Designing a minibinder against methionine–tRNA ligase

The target is methionine–tRNA ligase, with this sequence: MEITIDDFAKIEMKVGIVKKAERIEGTKLLRLIIDVGGEDRQIISGIAEYYTPEQMINKKVIVLTNLKPKMIRGYESQGMILAAGCKEDEEKGIKPSLLTPDSEVPSGTRIC

The starting binder is: HHYDREIAIIEGQISRIMPQLEPLYDLAEAQLAAVKANPGSGAFKKLKKAWNKTEDEIEYLEEIATELMQLVKELAANQ

Structure prediction before any mutation:
């Protein structure tokens, strides 16, 4: 299905820096606190099989910031971090890889 | 006056969902452990399917909680 530039303009994404990370025990989830430019976001992400909390601290990530909040394991998740590699790619041996800026940019920088 | 009663009712509905979720969280944890303990086994597909079914039920209930929380936020914003 094709979209227009106006459809894309509805999506709000920003560079974020991970300030806190912890595993949610008994799950494949990480609980992250991410600074997205003067605002912290709690984000629950299903990447615990591939990234440890230690790897996540101070990591720059791409955050979808205008996603409807969702309750996940009793936490309010306030966005999503972007990765290359979806569930379907696991069968092909492709592990999820988090998107990060190619060069240095501040947290809160908008993706366009 | 405003929406305090409506908010309290909805918050009560949210709190009734948690007792349903907690056993499912425990079951999902046990099922995931079984999946991890049996890689490449003949039972792996069945174990993973059971875990996925539990996660689907969790997702359903969490979605209801999400919708109720959003309604509380909307009512609070209109007071």

None of these binders has been made or tested, so every structure and every effect on binding is a prediction.

Variant 1. We begin with I58F, which ranks worse than the starting design. The binder's I58 rests against target R73, but with phenylalanine the complex cannot be placed reliably. The ring may be too bulky for that spot, and we leave it behind.

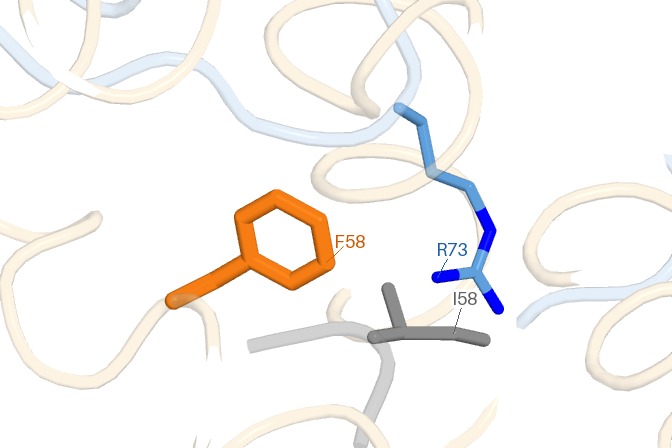
I58F overlaid on the earlier design's pose near target R73, with the old side chain gray, the new one orange and target residues blue. Each close-up shows one of several predicted models, with close polar atoms joined by dashes; a bond that most other predictions lack is treated as absent in the text.

Variant 2. Y25F, W51Y, E57K and T66S together rank lower than the start. Binder Y25 lies against target R73, and W51 against target K28. Binder T66 touches target K70 and hydrogen-bonds to the M71 backbone, while E57 has no lasting partner. The variant's pose is uncertain, so we cannot blame any one mutation.

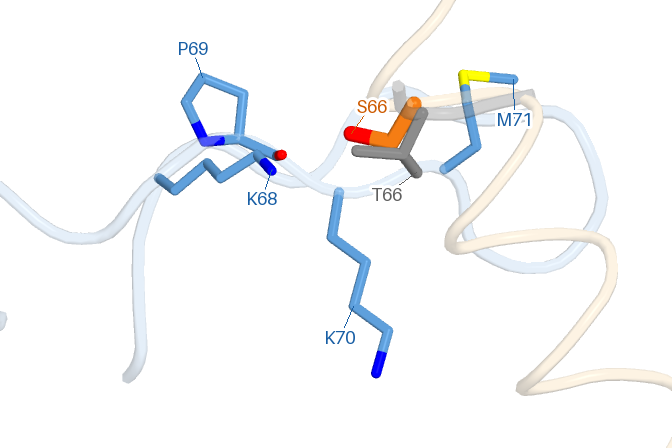
T66S overlaid on the earlier pose, with target K68, P69, K70 and M71.

Variant 3. With Y25W and E29A, the modelled interaction gets much stronger. Tryptophan keeps the tyrosine's contact with target R73 and also reaches G74, while alanine still meets target G26, as glutamate did. Glycines leave backbone exposed, which plausibly suits a broad ring or a small methyl group. We cannot divide the credit, and the pair becomes the current lead.

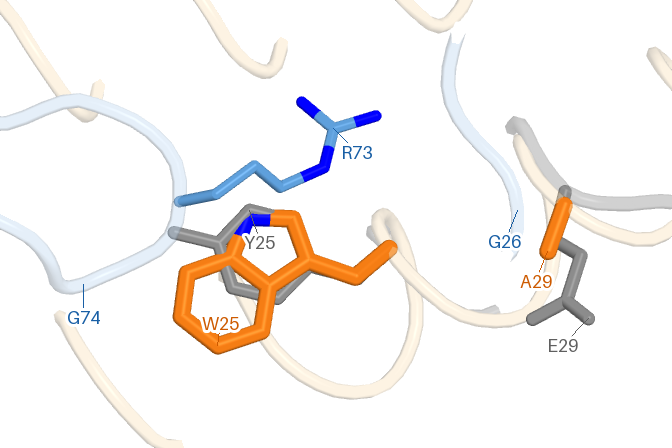
Y25W and E29A beside target G26, R73 and G74.

Variant 4. E55P, A65T, M69V and K73V give a design far inferior by the score, with no dependable pose. In the current lead, binder E55 and K73 form salt bridges with target R73 and E76, respectively, while A65 grazes target M71 and M69 leans on it. Removing both charges and putting proline in the second helix are likely costs.

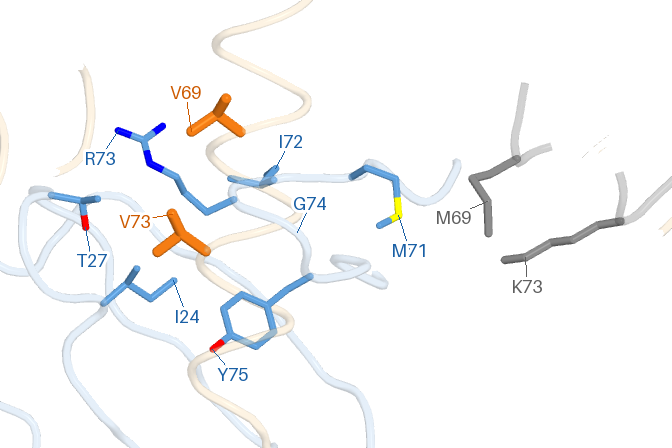
K73V and M69V overlaid on the earlier pose, with target residues including M71, I72 and R73.

Variant 5. L32N alone ranks far worse. On the binder's first helix, L32 sits against target T27 and K28; with asparagine, the docking becomes uncertain. Threonine's methyl and lysine's long stem offer nonpolar surface, which a short amide probably covers poorly.

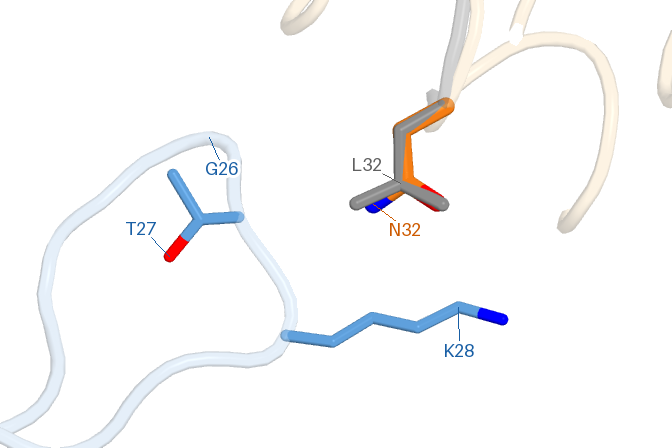
L32N overlaid on the earlier pose, near target G26, T27 and K28.

Variant 6. Pairing L32S with K73Q makes the modelled interaction much weaker. The binder gives up the leucine against target T27 and K28 and the charge facing target E76, and no trustworthy pose emerges. This fits a need for nonpolar bulk at binder position 32, although either mutation could be responsible.

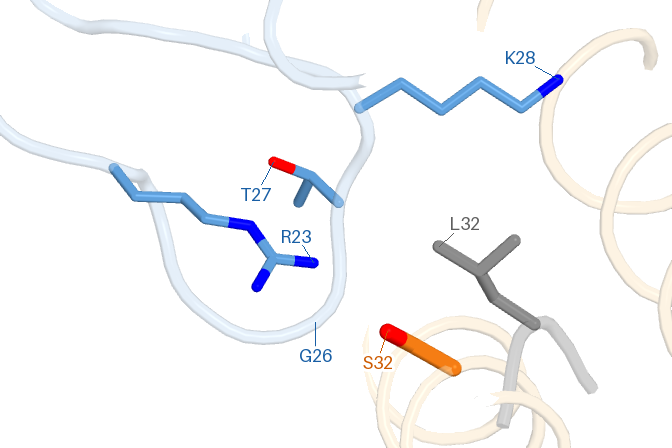
L32S with target R23, G26, T27 and K28.

Variant 7. Q70N ranks better and becomes the current lead. The binder's glutamine only brushes target K68 and P69, whereas asparagine hydrogen-bonds to the P69 backbone. Binder M69 also gains contacts with target P69, K70 and E76, suggesting that this end of the second helix settles more closely.

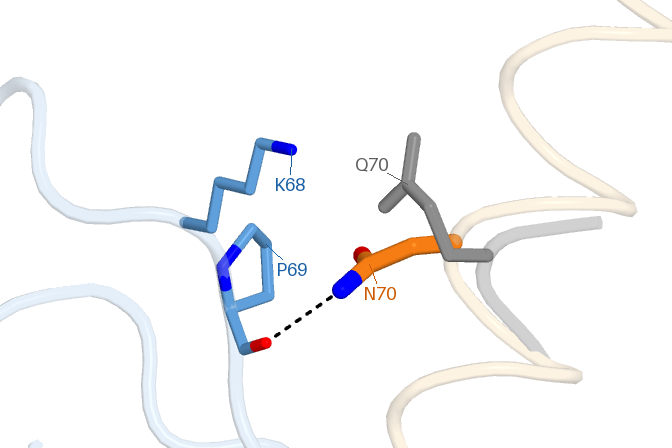
Q70N beside target K68 and P69.

Variant 8. The combination of W51Y and M69L ranks lower. Tyrosine retains the tryptophan's contact with target K28. Leucine keeps target M71 and E76 but loses P69 and K70, perhaps because it lacks methionine's flexible reach. That is the visible loss, though the smaller ring may also matter.

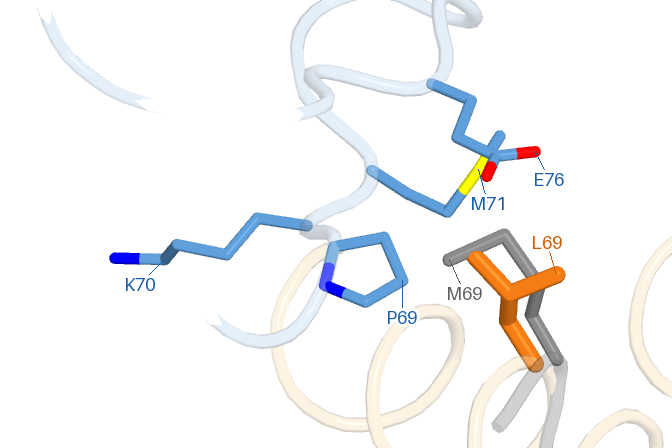
M69L with target P69, K70, M71 and E76.

Variant 9. Next come A28V, A29T, E62T and M69S, which rank far worse. Binder A28 skims target G26 and R73, and A29 touches G26. Binder E62 lies on target I72 and hydrogen-bonds to the R73 backbone, while M69 spans target P69 to M71 and E76. The new pose is unresolved, but enlarging the alanines and shortening the long side chains could both spoil the fit.

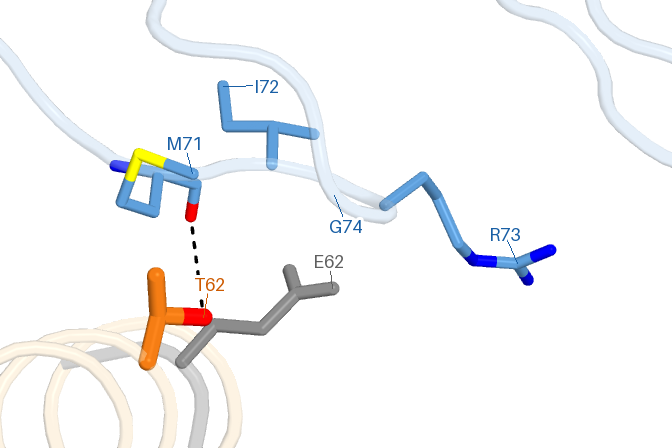
E62T with target M71, I72, R73 and G74.

Variant 10. A28K, E55R, E62Q and N70S leave the modelled interaction far weaker, without a reliable arrangement. Binder positions 28 and 55 now bring positive charge near target R73, replacing a light touch and a salt bridge, so repulsion is plausible. The residues bonding to the target backbone at R73 and P69 change too.

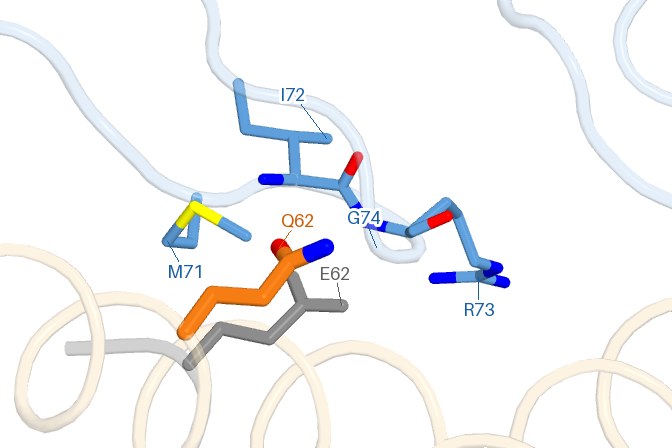
E62Q overlaid on the earlier pose, with target M71, I72, R73 and G74.

Variant 11. P19V, E57K, L68Y and N70W are together superior by the score, and all four enter the current lead. Binder W70 preserves the hydrogen bond to the target P69 backbone and adds packing against K68 and P69, nonpolar surfaces that suit an indole ring. Binder K73 now touches target P69 too. The other three positions make no persistent target contact before or after, but they could still contribute, for instance by stabilizing the helices.

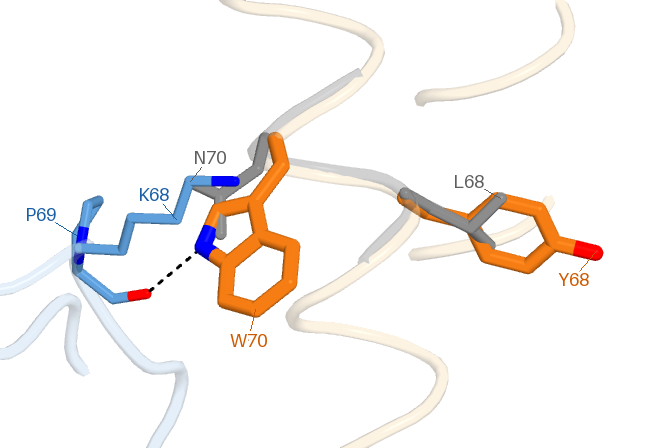
N70W and L68Y, with target K68 and P69.

Variant 12. On its own, K73L ranks worse. The binder's lysine lies against target P69 and pairs with E76; leucine loses the salt bridge and only grazes the proline. Both length and positive charge appear useful here.

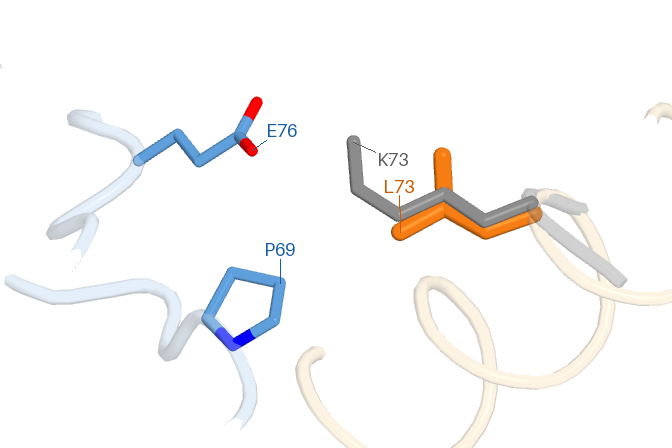
K73L beside target P69 and E76.

Variant 13. The modelled interaction gets weaker with A29T. Threonine touches target G26 just as alanine does, but binder K36 now sits near the like-charged target R23. The branched side chain may nudge the first helix into a less favorable position.

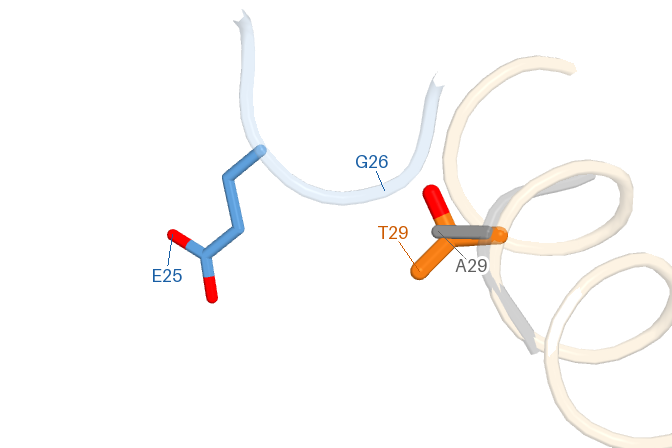
A29T beside target E25 and G26.

Variant 14. A29E, L32P, E62V and A65H rank far lower, and the binder's placement is unclear. The original side chains meet the target at G26, at T27 and K28, at I72 and R73, and at M71, respectively. Proline may distort the first helix, and valine cannot supply a side-chain hydrogen bond, but the effects are inseparable.

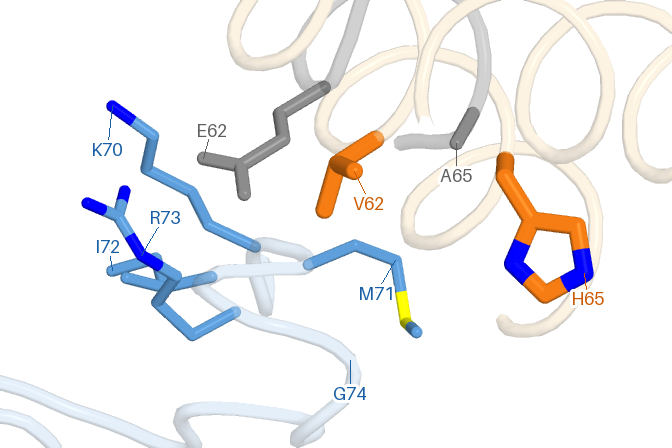
E62V and A65H overlaid on the earlier pose, with target K70 through G74.

Variant 15. The single mutation E55W is far inferior by the score. The salt bridge to target R73 disappears, tryptophan finds no stable partner, and binder I58 loses its own contact with R73. We can infer that the glutamate helps hold the arginine where the isoleucine can meet it.

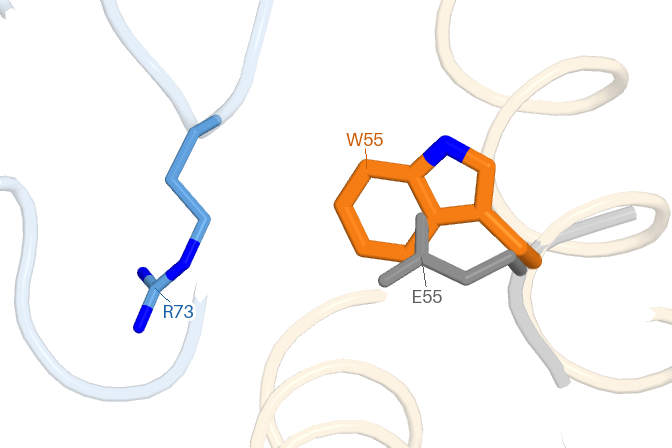
E55W with target R73.

Variant 16. With W25F, E62D, M69L and W70N, the design ranks far worse and has no convincing pose. Binder positions 25 and 70 lose ring surface against target R73 and G74 and target K68 and P69, respectively. Aspartate may fall short of the target R73 backbone, and leucine may cover less around target M71. None is isolated here.

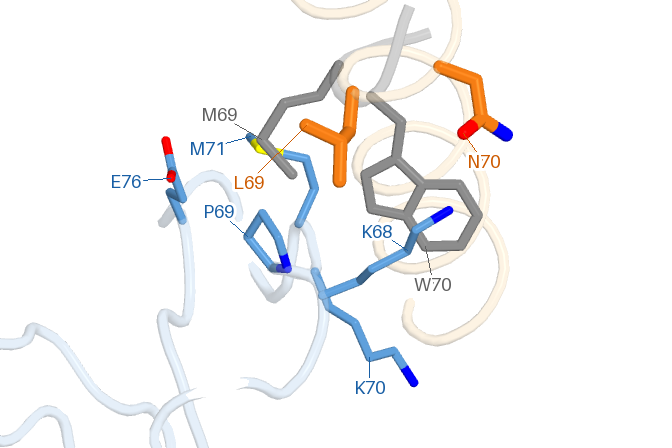
M69L and W70N overlaid on the earlier pose, with target K68 through M71 and E76.

Variant 17. W25F, I58P, E62F and M69A make the modelled interaction much weaker. The first three replace binder residues that contact target R73, and alanine removes the methionine's reach around target M71. With the pose in doubt, lost contacts and a proline-distorted helix remain only possible explanations.

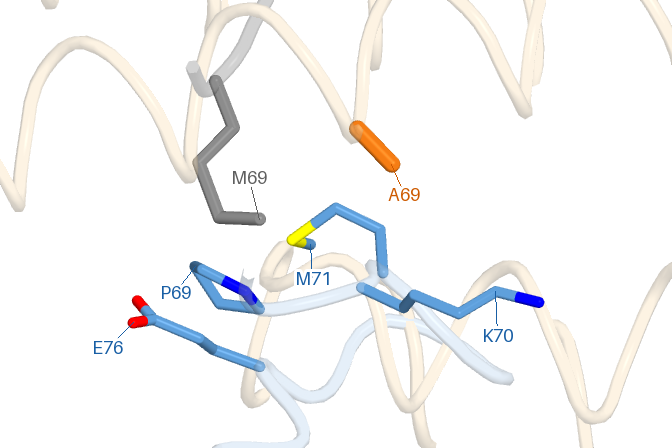
M69A overlaid on the earlier pose, with target P69, K70, M71 and E76.

The best design overall is variant 11, which ranks far better than the start and has a confidently predicted interface. It carries P19V, Y25W, E29A, E57K, L68Y and, by way of asparagine, Q70W.

Its sequence is: HHYDREIAIIEGQISRIMVQLEPLWDLAAAQLAAVKANPGSGAFKKLKKAWNKTEDKIEYLEEIATEYMWLVKELAANQ

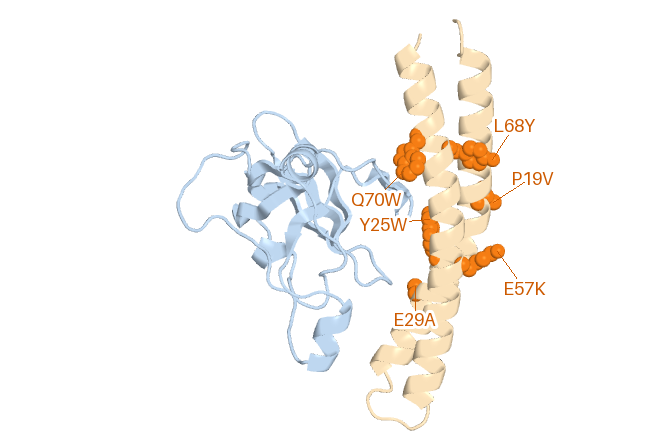
The final complex, with the target pale blue, the binder pale orange and side chains that differ from the start as orange spheres.

So what does this target want? The predictions favor surrounding target R73 with binder W25 and I58 for packing, E55 for a salt bridge, and E62 for a backbone hydrogen bond. At the target's G26 to K28 loop, they favor a small binder residue at 29 and nonpolar leucine at 32, with W51 alongside.

Along target K68 to M71, the favored binder has A65 and flexible M69 for packing, and T66 and W70 for both packing and backbone hydrogen bonds. Binder K73 supplies the positive partner for target E76. Support for binder positions 25, 51, 62, 65, 66 and 69 is less direct, since none is mutated alone.

The predictions argue against removing either salt bridge, or giving the binder a polar residue at 32, phenylalanine at 58 or threonine at 29. Prolines at contact positions in the helices and added positive charge near target R73 also look unfavorable, though they appear only alongside other mutations.